Redesigning a nanobody against ribosomal protein uL23

The target is bacterial large ribosomal subunit protein uL23: MNIYDVIKKPLITEKTTVEKDDKNVIAFVVNGAANKIEIKAAVEKLFNAQVSAVNTVNVAGKTKRTAKGIGKRSNWKKAYVTLKEGSNVDFFEA

The starting nanobody, numbered sequentially rather than by an antibody scheme, is: QVQLQESGGGLVQPGGSLRLSCAASGTISDFYFNGWYRQAPGKERELVASIFGDIFKNYAESVEGRFTISRDNVKNTLYLQMNSLKPEDTAMYYCRDYERGSWGQGTQVTVSS

Computed backbone of the complex, before any changes:
């Protein structure tokens, strides 16, 4: 899989912000077809970072009401990427 | 769904400059991971530049130092400043939103004397 098809966006919540500060873990929404090897390669290439671990979670899409009745949002995948000591990645200027 | 509209292409002489714009509209929660691609006739579409967040910018080696990617987060508009243009930069240029896998329709850039 092309590295630009792997990562969709950063996942920024109170929980993931704490995990970044405490454990050097960065969370992403990723392509559902992406595996841990592809996610590691994409993060290392895109952010010039060193990755020590990748953990993934598949998340079921939520049910929503639509004009045609009840629909379901697409399933999506989270990746929790642990950076090696000395690697740090900030995406936004302060 | 996001809709992407490129503009700013045109005909320019070698050594000239152009600024491409890509306006994003529609249902947008985040517009943080974007890229510019180009496709010359008979060739595959290739990455020119990408931006993730405000900080991480990546460039194809052939354009590094000449092109600059940026984004206006208020207007949800992606830019490509192209300086020192060469005939080999001639292509259709496409904007991409990586989160949604969406493409614009493209804007033609032609560098010729």
């Amino acid at each position: 899989m092309n590295i630009y098809d792997v990562i969709k966006k950063p996942l920024i919540t109170e929980k993931t912000t704490v995990e970044k500060d405490d454990k050097n873990v960065i969370a992403f929404v990723v392509n559902g077809a992406a595996n841990k090897i592809e996610i590691k390669a994409a993060v290392e290439k895109l952010f010039n970072a060193q990755v020590s671990a990748v953990n993934t979670v598949n998340v079921a899409g939520k049910t929503k009401r639509t004009a045609k009745g009840i629909g379901k949002r697409s399933n999506w995948k989270k990746a929790y990427v642990t950076l090696k000591e000395g690697s740090n990645v900030d995406f936004f200027e302060a | 769904q996001v809709q992407l509209q490129e503009s700013g292409g045109g005909l320019v002489q070698p050594g000239g400059s152009l600024r491409l714009s890509c306006a994003a509209s529609g249902t947008i929660s985040d517009f943080y991971f974007n890229g510019w691609y180009r496709q010359a006739p008979g060739k595959e579409r290739e990455l020119v530049a990408s931006i993730f967040g405000d900080i991480f910018k990546n460039y194809a080696e052939s354009v590094e130092g000449r092109f600059t990617i940026s984004r206006d987060n208020v207007k949800n508009t992606l830019y490509l400043q192209m300086n020192s243009l060469k005939p080999e930069d001639t292509a259709m240029y496409y904007c991409r939103d990586y989160e949604r896998g969406s493409w614009g329709q493209g804007t033609q850039v032609t560098v010729s004397s």

Every structure and binding effect described here is computed, not measured.

The first candidate is I55G, in the binder's CDR2. Ile55 lies against target Phe91, Phe92 and Glu93, and shares a main-chain hydrogen bond with Phe91. Against the running best, for now the starting design, predicted binding is far worse. The variant cannot be placed reliably on the target. Glycine keeps the backbone groups, so the likely costs are lost packing and a floppier loop.

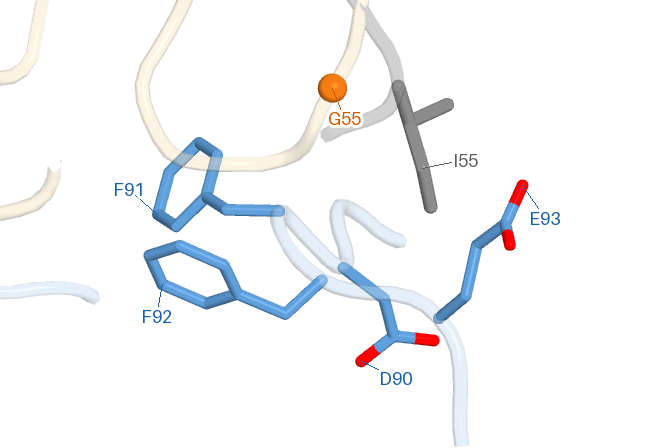
I55G laid onto the earlier pose near target Phe91, Phe92 and Glu93, with the old residue gray, the new one orange and the target blue. Here and below, any dashes link polar atoms that lie close in one sampled model; the description keeps to bonds found in a majority of the models.

G53R puts a long, positive side chain in the same loop, where Gly53 only grazes target Phe91 and Phe92. This variant is predicted to be a much weaker binder than the running best. No trustworthy complex emerges, but arginine may lack room, or the turn may need backbone angles that only glycine adopts easily.

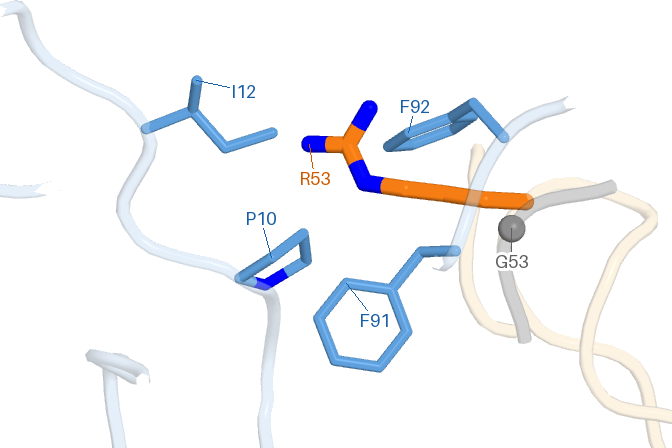
G53R on the earlier pose, with target Pro10, Ile12, Phe91 and Phe92.

S50N alters a CDR2 serine that touches target Tyr4 and hydrogen-bonds to it. The modelled grip loosens sharply, leaving the binding geometry uncertain. Asparagine can also form hydrogen bonds, but its larger amide probably fits poorly where a short hydroxyl meets the tyrosine.

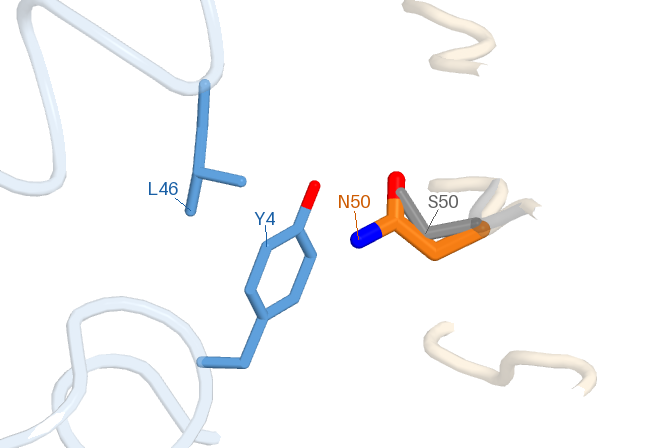
S50N on the earlier pose, beside target Tyr4 and Leu46.

In CDR3, Y98R replaces a tyrosine that also rests on target Tyr4. In the prediction, the change appears highly detrimental to binding. With no dependable structure to inspect, I suspect that a flexible, charged chain is a poor substitute for one ring lying against another.

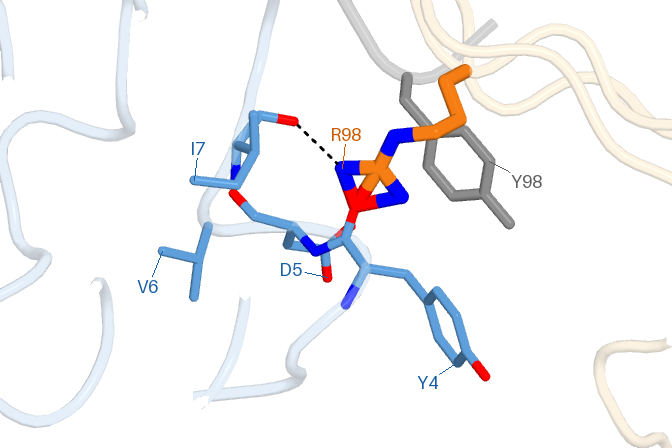
Y98R with target Tyr4, Asp5, Val6 and Ile7.

Next door is E99L. The binder's Glu99 runs alongside target Lys8 and Lys9 and forms a salt bridge with Lys9. Introduced into this binder, E99L is a major setback for predicted binding. The new contacts are unresolved, though leucine, while able to touch a lysine's hydrocarbon stem, would offer nothing to its charged tip.

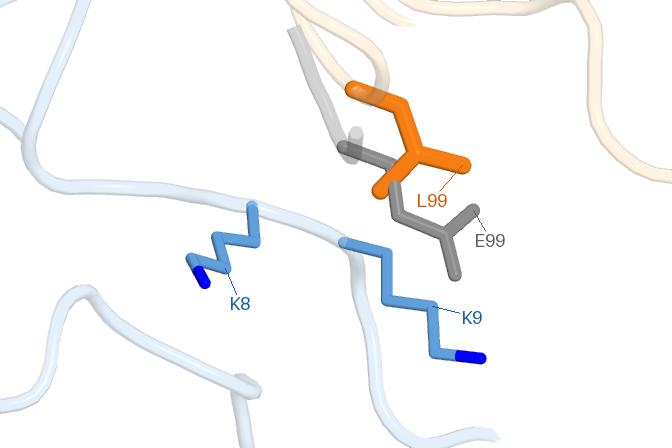
E99L beside target Lys8 and Lys9.

E99D keeps the charge that pairs with target Lys9 and shortens the side chain by one methylene. Compared with the running best, the computed result is far worse, with no settled placement. Charge alone seems insufficient; the carboxylate may need glutamate's full reach.

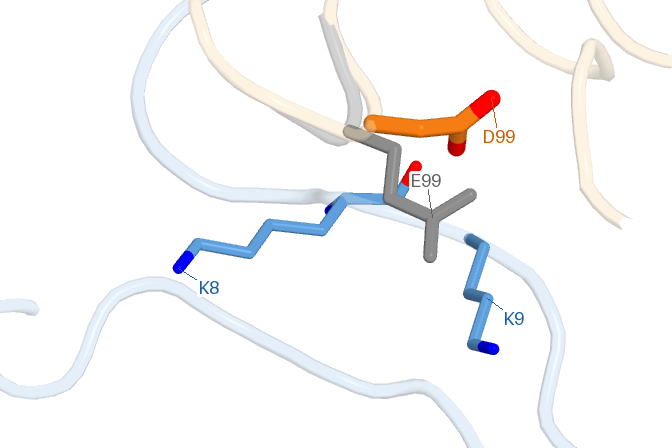
E99D on the earlier pose, facing target Lys8 and Lys9.

Y98I exchanges the binder's ring against target Tyr4 for a branched aliphatic group. The variant is expected to bind much more weakly than the running best. Its geometry is unreliable, but since neither arginine nor isoleucine serves here, tyrosine's flat aromatic face plausibly matters more than hydrophobicity alone.

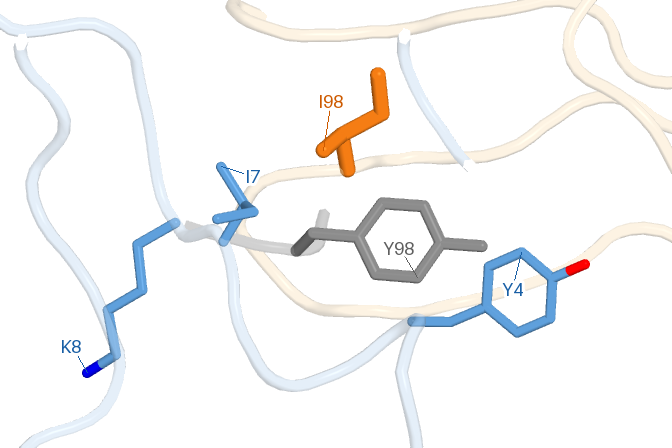
Y98I with target Tyr4, Ile7 and Lys8.

G53D adds a short acid where the binder's glycine brushes target Phe91 and Phe92. The predicted hold slackens greatly, and no clear binding mode remains. Opposite charges now give the same result, which points toward crowding or loop conformation as the cause.

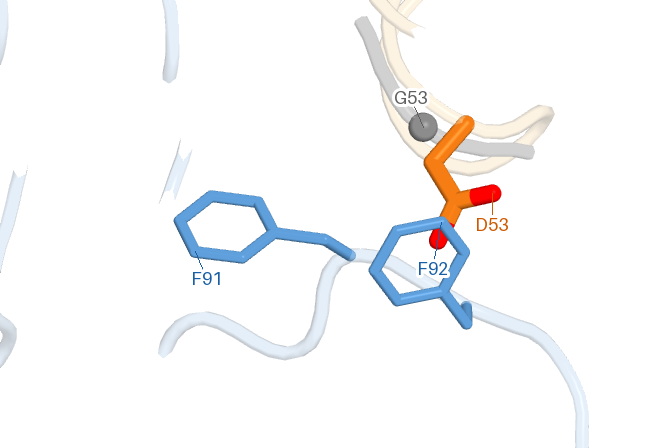
G53D on the earlier pose, near target Phe91 and Phe92.

F56L trims the CDR2 ring that nestles among target Phe47, Val89 and Phe91. The change appears very harmful to computed binding. The model gives no firm position for the variant, but leucine presumably fills less of this hydrophobic patch and gives up the aromatic contacts.

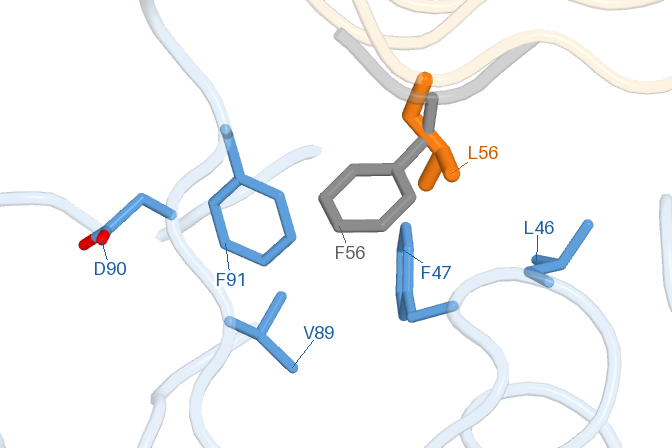
F56L on the earlier pose, among target Phe47, Val89 and Phe91.

E99F swaps the binder's acid beside target Lys8 and Lys9 for an aromatic ring. In this binder it is predicted to set binding back severely, and the complex is poorly defined. Rings can attract lysine through cation–π interactions, but any such gain apparently falls short of the salt bridge.

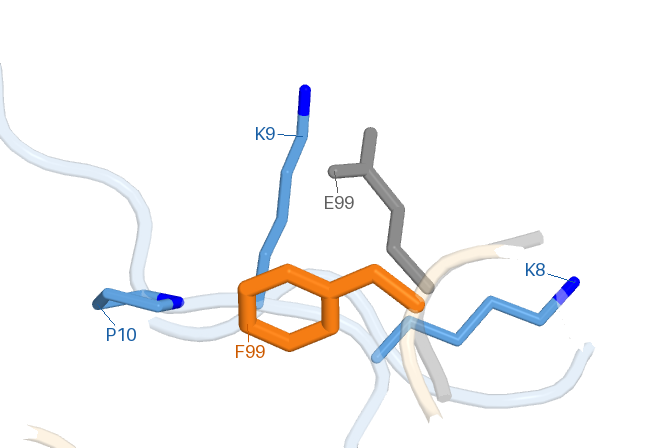
E99F with target Lys8, Lys9 and Pro10.

D54Y enlarges CDR2's Asp54, which leans on target Phe92 and hydrogen-bonds to Phe91, backbone to backbone. Set against the running best, it is predicted to be far worse. No credible arrangement is found; the bulky ring may disturb the turn that aligns the two backbones.

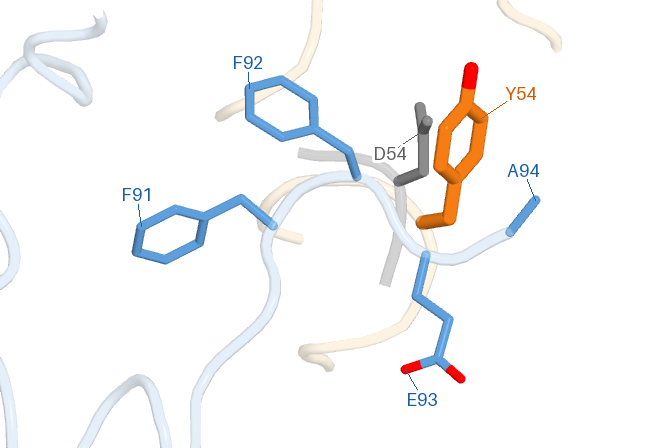
D54Y alongside target Phe91, Phe92, Glu93 and Ala94.

D54V tries a compact hydrophobe at that same contact with target Phe91 and Phe92. The variant is a weaker predicted binder than the running best, though the drop is less severe than with tyrosine. Its placement is also doubtful. Valine is close to aspartate in size, so the loop may depend on aspartate's polarity or its ease in tight turns.

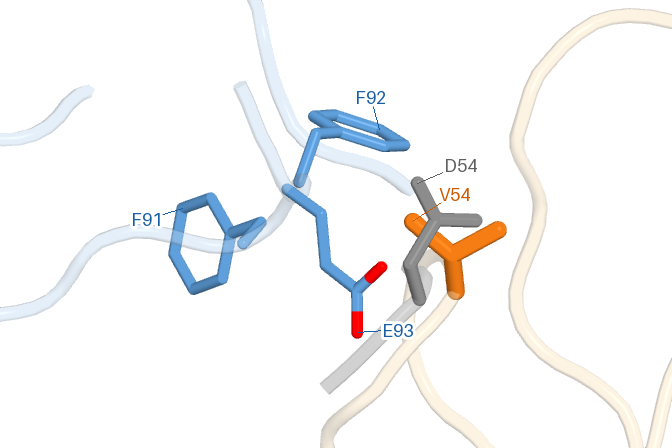
D54V on the earlier pose, with target Phe91, Phe92 and Glu93.

E99Q turns the binder's carboxylate facing target Lys9 into a neutral amide of nearly the same shape. The computed grip becomes much looser, again without a convincing complex. Glutamine keeps the length and aspartate the charge, so together they suggest that this position needs both.

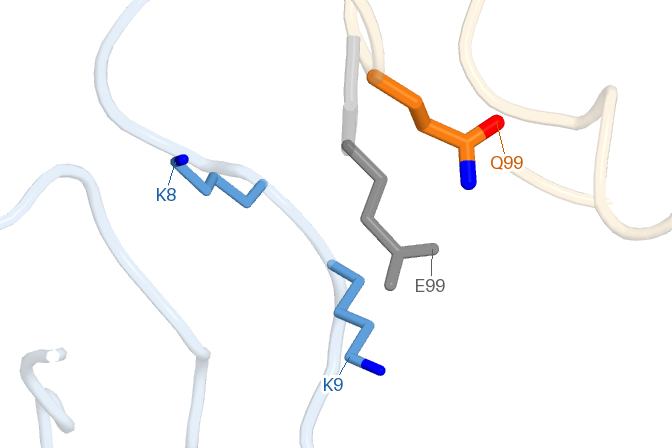
E99Q next to target Lys8 and Lys9.

F56Y, still made on the starting design, adds a hydroxyl to the ring contacting target Phe47, Val89 and Phe91. It appears beneficial to predicted binding and is carried forward in the new running best. Tyr56 keeps those contacts and also reaches target Asp90, hydrogen-bonding to its backbone. The likely gain is a polar anchor at the edge of the patch with no sacrifice of aromatic packing.

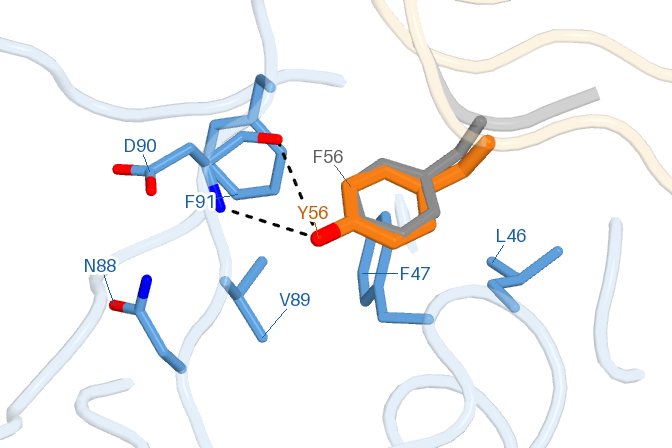
F56Y among target Phe47, Val89, Asp90 and Phe91.

On that background, Y32M replaces a CDR1 tyrosine that now sits against target Pro10 and Phe92. For modelled binding this is an essentially neutral change, and it is not kept. Met32 touches the same residues, while elsewhere the binder's Asn58 loses its hydrogen bond to the backbone of target Leu46. A nonpolar surface seems to suffice at position 32, even without a ring.

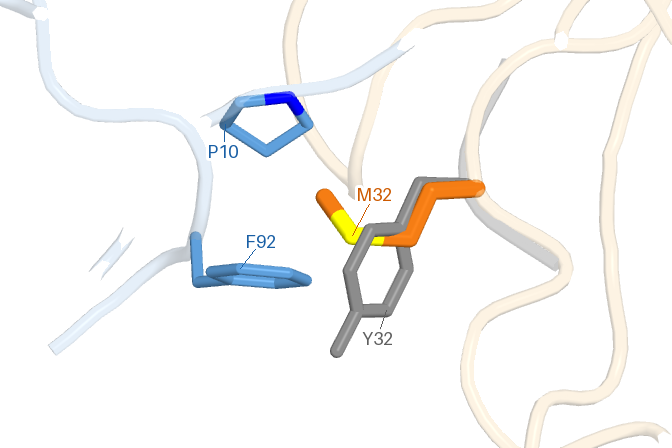
Y32M beside target Pro10 and Phe92.

Y56W puts an indole in place of the tyrosine that contacts target Phe47, Val89 and Phe91 and bonds to the Asp90 backbone. Relative to the running best, the prediction is far worse, so Tyr56 stays. The variant finds no reliable fit. Tryptophan lacks the hydroxyl, but so does the original phenylalanine, making excess bulk the likelier problem.

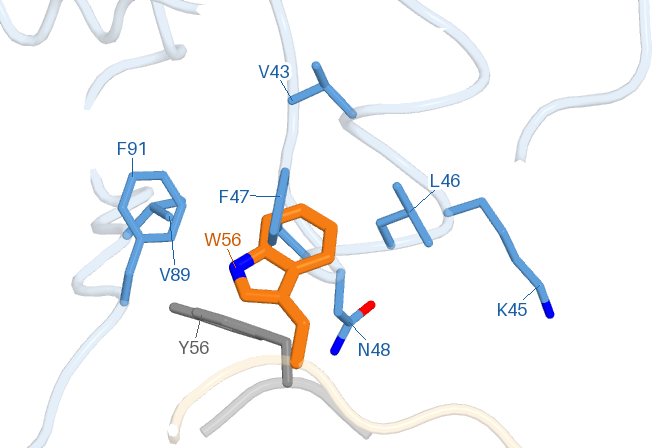
Y56W on the earlier pose, with target Leu46, Phe47, Val89 and Phe91.

Y32V substitutes a small, branched side chain for the binder's tyrosine on target Pro10 and Phe92. This variant is predicted to bind more strongly than the running best, and takes its place. Val32 retains both partners, and the bond from binder Asn58 to target Leu46 again disappears. Methionine does the same, so the contacts do not explain the gain; perhaps the stiffer valine gives up less freedom on binding.

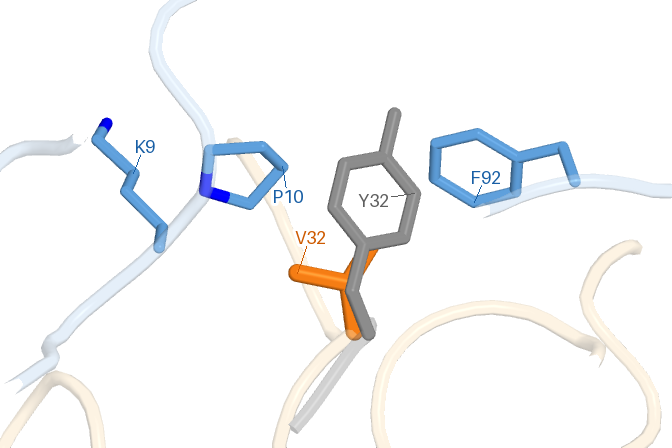
Y32V with target Lys9, Pro10 and Phe92.

The best design overall is Y32V/F56Y, with a confidently modelled interface and far better predicted binding than the start. Its sequence is: QVQLQESGGGLVQPGGSLRLSCAASGTISDFVFNGWYRQAPGKERELVASIFGDIYKNYAESVEGRFTISRDNVKNTLYLQMNSLKPEDTAMYYCRDYERGSWGQGTQVTVSS

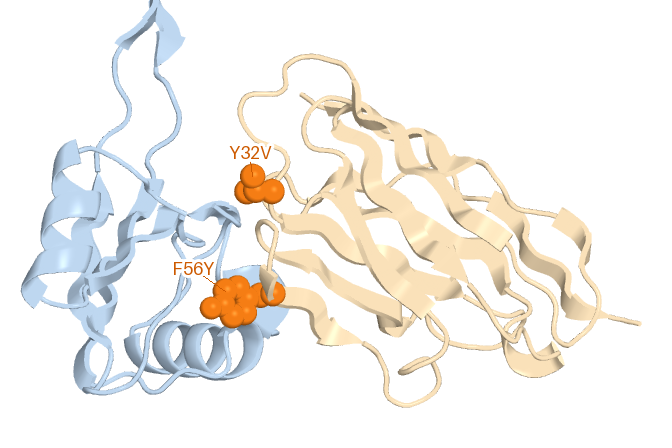
The whole final complex, with the target pale blue, the binder pale orange and the changed side chains, Val32 and Tyr56, as orange spheres.

The predictions favor a binder whose CDR2 covers the target's hydrophobic surface around Phe47 and Phe91 and pairs with the Phe91 backbone. In the binder, that means keeping Gly53, Asp54 and Ile55, and using tyrosine at 56, where leucine seems too small and tryptophan too large. Binder Phe52 and Phe33 also make broad nonpolar contacts, although neither is varied here. At position 32, compact valine is preferred to tyrosine or methionine.

Around target Tyr4, the predictions favor a small hydroxyl at binder position 50 and an aromatic ring at 98. Target Lys9 calls for glutamate at 99; the salt bridges from binder Asp30 to that lysine and from binder Arg96 to target Asp5 persist but are untested. The changes to avoid are shortening or neutralizing the binder's Glu99, removing the ring at 56 or 98, stripping the side chain from 55, and putting charged residues at 53 or hydrophobic ones at 54.